The target is 14-3-3 protein zeta/delta.

Target sequence: MDKSQHVQRAKLAEQAERYDDMADSMKKVTELGEELSDEERNLLSVAYKNVVGARRSAWRVVSSIEQKTEGTDKKQMAQEYREKIEAELKAICNDVLHLLDKFLIRSTSPAESQVFYLKMKGDYYRYLAEVATGDEKTNIIQKSQEGYQAAFDISKDNMQPTHPIRLGLALNFSVFYYEILNSPEQACDLAKKAFDDAISELDQLTEDSYKDSTLIMQLLRDNLTLWTSDNQADGDETEEGRQN

Starting binder: SEEELIKKRRKERKKIVKKKAEELFPDYPEVKEWHIILGNTLANKNISDEKFERIFKKIIRILKLMKEDVEANQ

Backbone model:
């Protein structure tokens, strides 16, 4: 089956909301070893975002039930189900991280592609960190931060502050600081800096590109509002920050 | 003093931002709110009047396009 047939299958799977099939198709496209087009890159990203998102959502539900459950047998059943979801989540993240490391992250690629895939590396290590415990958690966090930081450095030198990929990176990196490093001041500083820099160069946006950029700017602003409210109000702090 | 002049300029720019928001987006509360957020963020910057006006015109243009999108979905 050639590349165009895999891509067409991925598009059909997306329309049918069959994201596991969509991810399998785009994995096969990626494994052909050619650099992905913008369309193919987007299909890969959307597919795995949905596949891992389902497991992240399920993990949060079952983990909450496990923590609130009394009684040895019921708590152990919730624990075993959470562990099953964790195994699926880790397998998905490791698949993505393998594709990134072996096929997608290349120093010869355009800066935009390097930033996109290094951000993905940060994202999928972040998802691993959300469920990690013990000694391995520190290493996973470090790898997430390294991916985000490498993307961040390239984006600052090569992309306008209004570029949606640069803004989306800043958004997710700020969420990493807030939710993973428990560093709300650094999260807010990063999100605020990204928002303010975009404002200073807003005259560079075109009518073709403004929607994506302004949406992400709204998400940055929403998180800043939420995070400053949480710091002052304290208490019921469980709402996940917005991410892209 | 230089600090007082900067504060006065910021106050005047925020007044312009608010007045334009009420003029252009009176019936579109989400668009109006977003205009005020972007405009006030711009107003807080220590930038020339020429740069403020250039970017503020772009903010207005973007929000008018956003307003048109809201109208198309009503």
């Amino acid at each position: 089956m050639d590349k165009s047939q895999h891509v067409q299958r991925a598009k059909l799977a997306e329309q049918a909301e069959r994201y596991d099939d969509m991810a399998d198709s785009m994995k096969k496209v990626t494994e052909l070893g050619e650099e992905l087009s913008d369309e193919e890159r987007n299909l890969l990203s959307v597919a795995y975002k949905n596949v891992v998102g389902a497991r992240r959502s399920a993990w949060r539900v079952v983990s909450s039930i496990e923590q609130k459950t009394e009684g040895t047998d019921k708590k152990q059943m919730a624990q075993e189900y959470r562990e099953k979801i964790e195994a699926e989540l880790k397998a998905i993240c490791n698949d993505v991280l393998h594709l990134l490391d072996k096929f997608l992250i290349r120093s010869t690629s355009p800066a935009e592609s390097q930033v996109f895939y290094l951000k993905m590396k940060g994202d999928y290590y972040r998802y691993l960190a959300e469920v990690a415990t013990g000694d391995e958690k520190t290493n996973i966090i470090q790898k997430s931060q390294e991916g985000y930081q490498a993307a961040f450095d390239i984006s600052k030198d090569n992309m306008q502050p209004t570029h949606p990929i640069r803004l989306g990176l800043a958004l997710n990196f700020s969420v990493f600081y807030y939710e993973i490093l428990n560093s709300p001041e650094q999260a807010c500083d990063l999100a605020k800096k990204a928002f303010d820099d975009a404002i200073s160069e807003l005259d560079q946006l075109t009518e073709d590109s403004y929607k994506d950029s302004t949406l992400i700017m709204q998400l940055l602003r929403d998180n800043l509002t939420l995070w400053t409210s949480d710091n002052q109000a304290d208490g019921d702090e469980t709402e996940e920050g917005r991410q892209n | 003093s230089e600090e007082e002049l900067i504060k006065k300029r910021r106050k005047e720019r925020k007044k312009i931002v608010k007045k334009k928001a009420e003029e252009l987006f009176p019936d579109y509360p989400e668009v109006k709110e977003w205009h005020i957020i972007l405009g006030n963020t711009l107003a807080n910057k220590n930038i020339s009047d020429e740069k403020f006006e250039r970017i503020f015109k772009k903010i207005i243009r973007i929000l008018k396009l956003m307003k048109e999108d809201v109208e198309a979905n009503q």

Every structure here is computed, and the effect of each mutation is inferred from those predictions, not measured.

## Trial 1: positions 27, 34 and 38

We begin with Asp27Lys/Trp34Phe/Leu38Met in the binder, and the predicted verdict is improved binding.

Look first at the binder's second helix. Trp34 lies against target Phe195, Met217, Gln218 and Arg221, and the smaller phenylalanine gives up only Arg221. Leu38 touches target Phe195 and Ile199, while methionine keeps just Ile199. Loop position 27 has no lasting contact either way.

Meanwhile, binder Ile37 reaches target Phe195, Thr41 reaches Asp196, and Lys58 reaches Leu202. Perhaps the helices settle more snugly, though we cannot credit any single mutation. We carry all three forward in our best design so far, the incumbent.

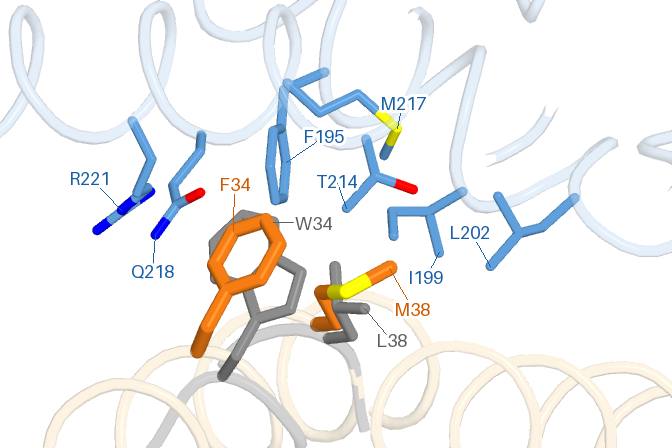
Trp34Phe and Leu38Met near target Phe195, Ile199, Met217 and Arg221, with old side chains gray, new ones orange and target residues blue. Dashes in these pictures mark polar contacts in a single prediction; a bond that most other predictions lack is treated as absent in the text.

## Trial 2: positions 55 and 62

In the Ile55His/Ile62Met variant, predicted recognition of the target is about equal to the incumbent's.

Both sites are on the third helix. Ile55 rests on target Asp203; histidine adds a hydrogen bond to it and also touches Glu201 and Leu202. Met62 keeps isoleucine's contacts with target Tyr210 and Thr214 but trades Leu202 for Leu205. Some packing appears elsewhere, while binder Lys58 loses its hydrogen bond to the backbone of target Leu205. Gains and losses seem to cancel, and the incumbent stays.

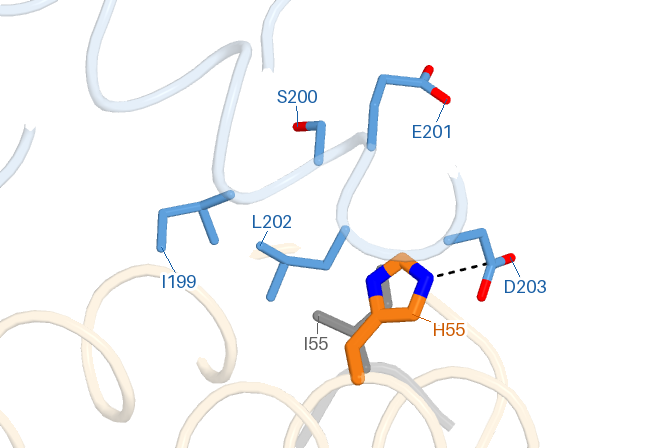
Ile55His beside target Glu201, Leu202 and Asp203.

## Trial 3: positions 38 and 62

Following Met38Arg/Ile62Arg, the binder is predicted to bind far more weakly.

The variant has no reliable placement on the target, so we can reason only from what it replaces. Met38 covers target Ile199, and Ile62 nestles among Leu202, Tyr210 and Thr214. These are largely nonpolar surroundings, where burying a charge is probably costly. Either arginine could be responsible, and we keep neither.

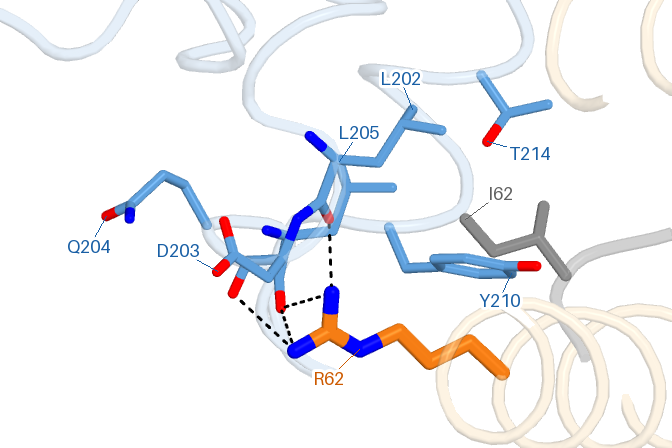
Ile62Arg with target Leu202, Leu205, Tyr210 and Thr214.

## Trial 4: positions 38 and 45

For Met38Val/Lys45Arg, the computed verdict is much worse binding.

Valine still touches target Ile199, but it is short and branched where methionine is long and flexible. Lys45, in the loop after the second helix, lies along target Asp196 and hydrogen-bonds to its backbone and to Ser200. Arginine retains only the Ser200 bond. Binder Lys58 also slips off target Leu202. So even chemically similar replacements may fit poorly, and we drop the pair without knowing which matters more.

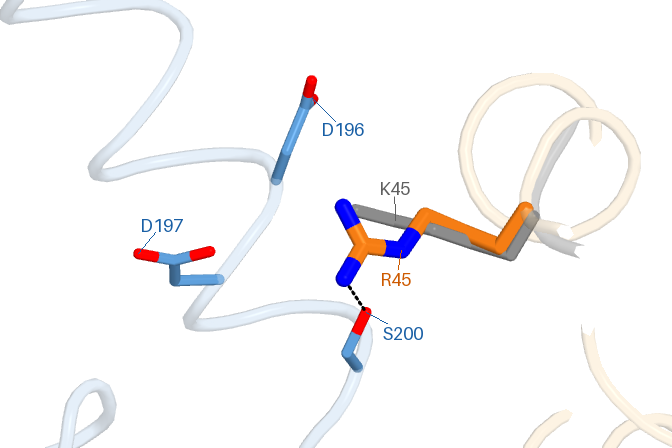
Lys45Arg near target Asp196, Asp197 and Ser200.

## Trial 5: positions 58, 59 and 62

With Lys58Arg/Ile59Ala/Ile62Val, modelled recognition is far poorer than the incumbent's.

Watch target Leu202, which all three original side chains touch. Arg58 keeps the hydrogen bond to the Leu205 backbone but shifts its packing to Asp203. Ala59 only grazes Leu202, and Val62 loses both Leu202 and Tyr210, leaving Thr214. Binder Lys45 also loses its backbone bond to target Asp196. Uncovering the hydrophobic patch around Leu202 is a likely cause, so the incumbent stands.

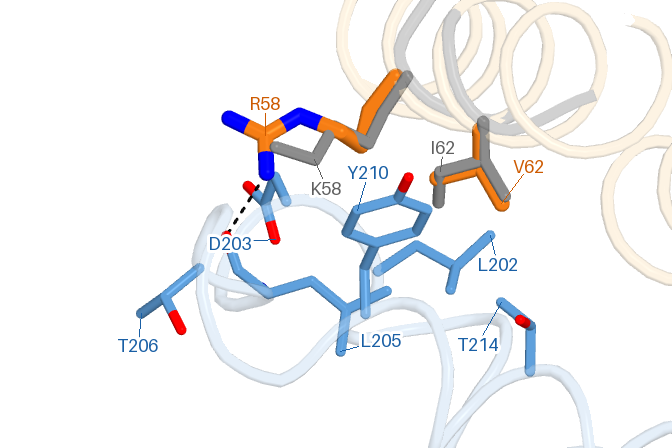
Lys58Arg and Ile62Val around target Leu202, Asp203, Leu205, Tyr210 and Thr214.

## Trial 6: position 64

After Lys64Gly, we expect the binder to hold the target more weakly.

Neither residue makes a stable contact with the target, yet nearby binder Ile62 loses touch with target Thr214. Glycine tends to destabilize helices, so it may loosen the third helix that presents Ile62. Lysine stays.

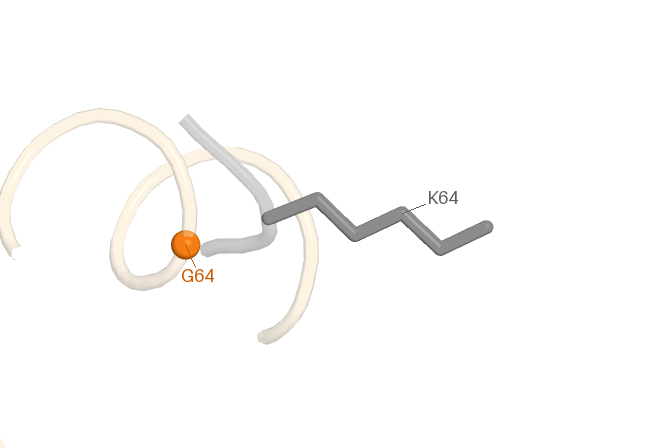
Lys64Gly, with no target residue close enough to draw.

## Trial 7: positions 34, 45 and 59

The predicted verdict on Phe34Lys/Lys45Arg/Ile59Gln is that binding worsens greatly.

The Phe34 ring covers target Phe195, Met217 and Gln218, whereas lysine merely brushes Gln218. Gln59 still meets target Leu202, but brings a polar amide to a greasy neighbor. Arg45 loses the backbone bond to target Asp196, keeps the Ser200 bond and gains a salt bridge with Asp197. That new charge pair evidently cannot rescue the combination, perhaps because so much hydrophobic contact is gone. Nothing carries forward.

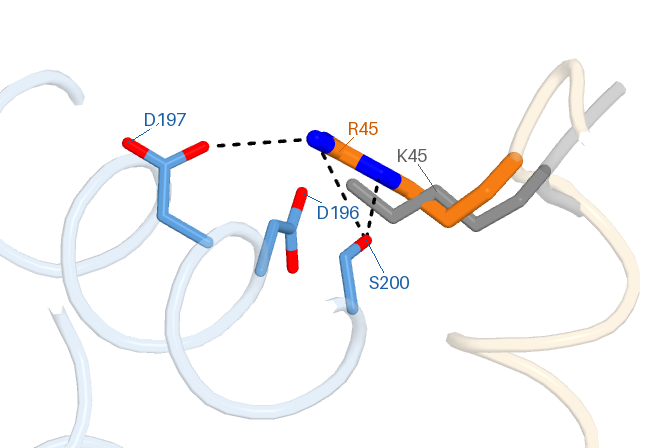
Lys45Arg alongside target Asp196, Asp197 and Ser200.

## Trial 8: position 62

In the Ile62Arg variant, predicted recognition falls far below the incumbent's.

As in trial 3, no dependable bound arrangement emerges, and now we know this mutation is enough to cause that. The site between target Leu202, Tyr210 and Thr214 accommodates isoleucine, and methionine in trial 2, but apparently not a long, charged side chain. We keep Ile62.

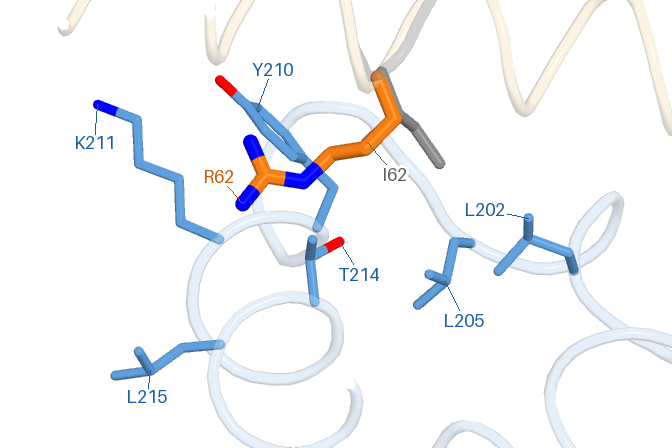
Ile62Arg, with the variant laid onto the earlier design's pose, among target Leu202, Tyr210, Lys211 and Thr214.

## Trial 9: position 38

Following Met38Leu, a return to the starting residue, modelled binding is much weaker.

Yet leucine keeps target Ile199 and regains Phe195, and binder Lys45 picks up Ile199 as well. The contacts don't explain this loss. Possibly the unbranched methionine fits with less strain. What we can say is that, alongside Lys27 and Phe34, the predictions strongly prefer Met38, and it stays.

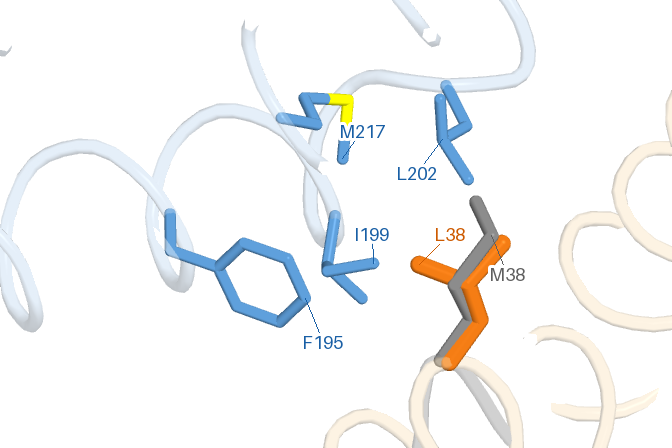
Met38Leu near target Phe195, Ile199, Leu202 and Met217.

## Trial 10: positions 51 and 69

For Lys51Arg/Asp69Tyr, the computed verdict is worse binding.

These sit toward opposite ends of the third helix. Lys51 hardly reaches target Ser200, while arginine hydrogen-bonds to its backbone. Asp69 forms a salt bridge with target Lys211, and the uncharged tyrosine finds no consistent partner. The lost bridge plausibly outweighs the new bond, though the mutations are not tested separately. The incumbent remains.

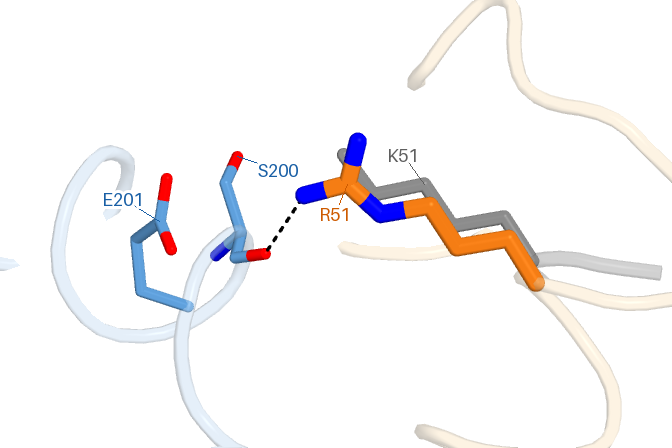
Lys51Arg next to target Ser200 and Glu201.

## Trial 11: position 54

With Arg54Tyr, recognition is predicted to be far poorer than in the incumbent.

Arg54, on the third helix, makes a salt bridge with target Asp203. Tyrosine can lean against that aspartate but cannot balance its charge, and binder Ile55 loses its own contact with Asp203. This single change suggests that the acidic site wants a positive partner, so we retain arginine.

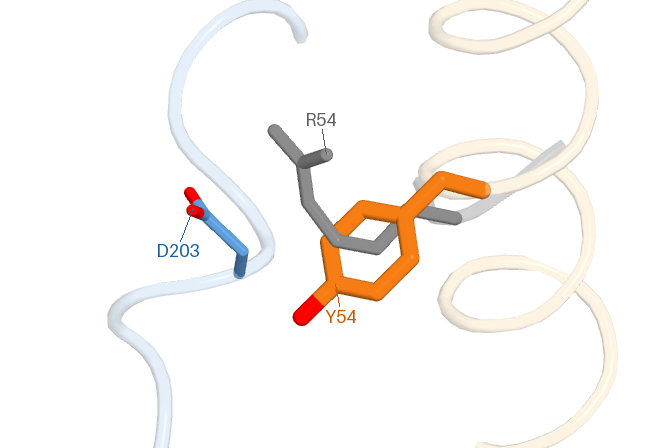
Arg54Tyr beside target Asp203.

## Trial 12: positions 38 and 43

After Met38Ile/Ala43Leu, the binder is expected to bind much more weakly.

The prediction cannot place this variant with confidence. Isoleucine puts a branched side chain where Met38 meets target Ile199, echoing our results with valine and leucine. But Ala43, also on the second helix, has no regular target contact, and enlarging it could disturb the binder's own fold. We set both aside.

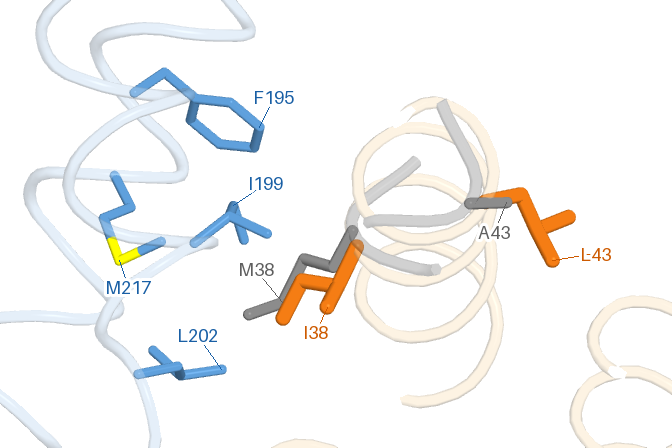
Met38Ile and Ala43Leu, with target Phe195, Ile199, Leu202 and Met217.

## Trial 13: position 55

The modelled verdict on Ile55His alone is sharply worsened binding.

Where isoleucine rests on target Asp203, histidine now touches only Glu201, and binder Ile62 loses target Leu202. Recall that in trial 2, paired with Met62, this histidine hydrogen-bonded to Asp203 and the design held level. Its fit therefore seems to depend on position 62, two helical turns away. Ile55 stays.

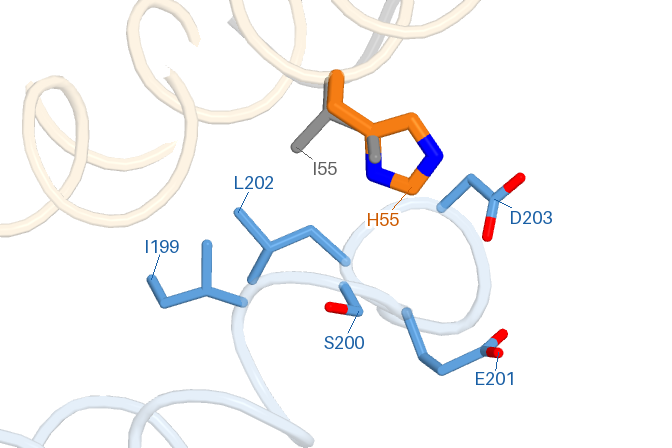
Ile55His near target Glu201, Leu202 and Asp203.

## Trial 14: position 35

In the His35Phe variant, predicted recognition improves over the incumbent.

Position 35 is on the second helix, next to Phe34, but neither histidine nor phenylalanine keeps a contact with the target. The contacts thus offer no explanation. A more hydrophobic ring might pack better within the binder and steady the helix. We adopt Phe35 in the new incumbent.

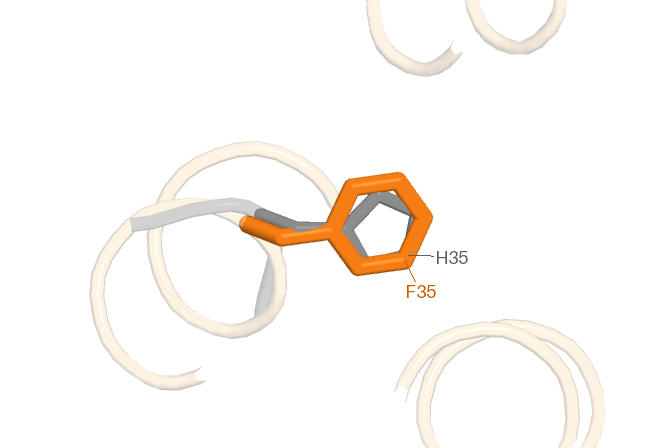
His35Phe, with no target residue near enough to be shown.

## Trial 15: positions 45 and 70

Following Lys45Met/Val70Ile, the binder is predicted to bind more strongly.

Lys45 touches target Ser200 and hydrogen-bonds to it and to the Asp196 backbone. Methionine gives up those bonds and lies across Asp196, Ile199 and Ser200, plausibly extending the nonpolar cover over Ile199. Position 70, on the third helix, stays clear of the target with either residue. That makes Met45 the more obvious candidate, but the gain belongs to the pair, and both join the incumbent.

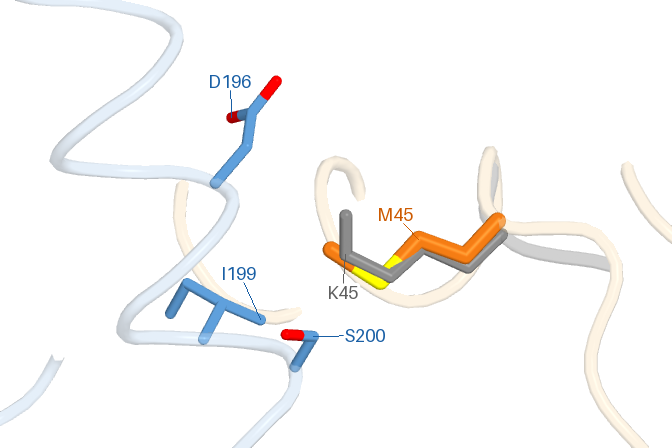
Lys45Met against target Asp196, Ile199 and Ser200.

## Trial 16: position 34

For Phe34Ile, the predicted verdict is worse binding.

Isoleucine keeps target Gln218 but no longer reaches Phe195 or Met217. Being hydrophobic is apparently not enough here; the site seems to need the breadth of a ring. We keep phenylalanine.

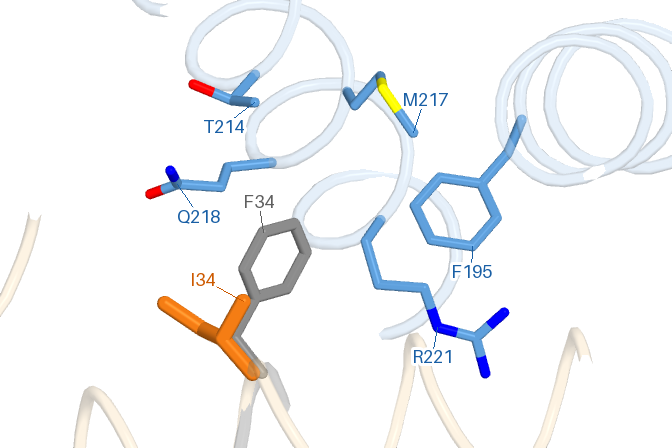
Phe34Ile near target Phe195, Met217 and Gln218.

## What this target wants

Our best design is the incumbent from trial 15, carrying Asp27Lys/Trp34Phe/His35Phe/Leu38Met/Lys45Met/Val70Ile. It has a confidently modelled interface and is predicted to bind far better than the starting design.

Final binder: SEEELIKKRRKERKKIVKKKAEELFPKYPEVKEFFIIMGNTLANMNISDEKFERIFKKIIRILKLMKEDIEANQ

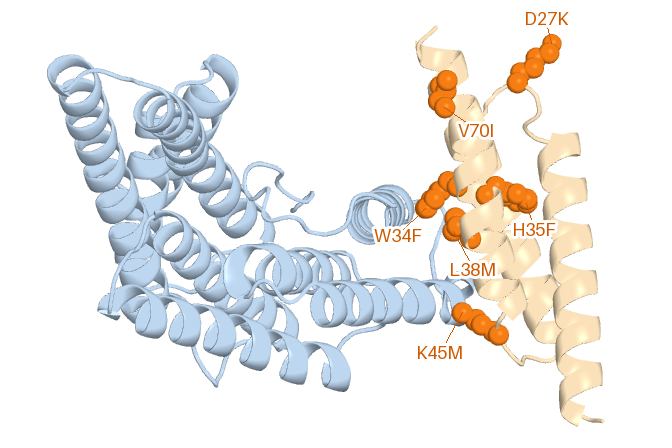
The final complex, with the target pale blue, the binder pale orange and side chains that differ from the start as orange spheres.

The predictions favor a hydrophobic center with matched charges around it. From the second helix, they favor an aromatic Phe34 against target Phe195, Met217 and Gln218, and a flexible Met38 on target Ile199. Binder Ile37, Thr41 and Leu42 complete that surface, though we never vary them, and Met45, favored together with Ile70, extends it into the loop.

On the third helix, they favor nonpolar Ile59 and Ile62 covering target Leu202, with Ile62 also reaching Tyr210 and Thr214. Ile55 rests on target Ser200 and Asp203, and Lys58 lies along Leu202 while bonding to the Leu205 backbone. Among the salt bridges, binder Arg54 with target Asp203 has the clearest support. Binder Asp69 with target Lys211 probably helps, and binder Arg61 with target Glu207 is present but untested. Away from the interface, phenylalanine is preferred to histidine at 35.

The predictions argue against charge in the hydrophobic center, smaller side chains at 34 or around target Leu202, branched ones at 38, histidine at 55 on its own, and glycine at 64. They also caution us against judging a mutation by its added contacts, since a side chain can touch more of the target and still be predicted to bind less well.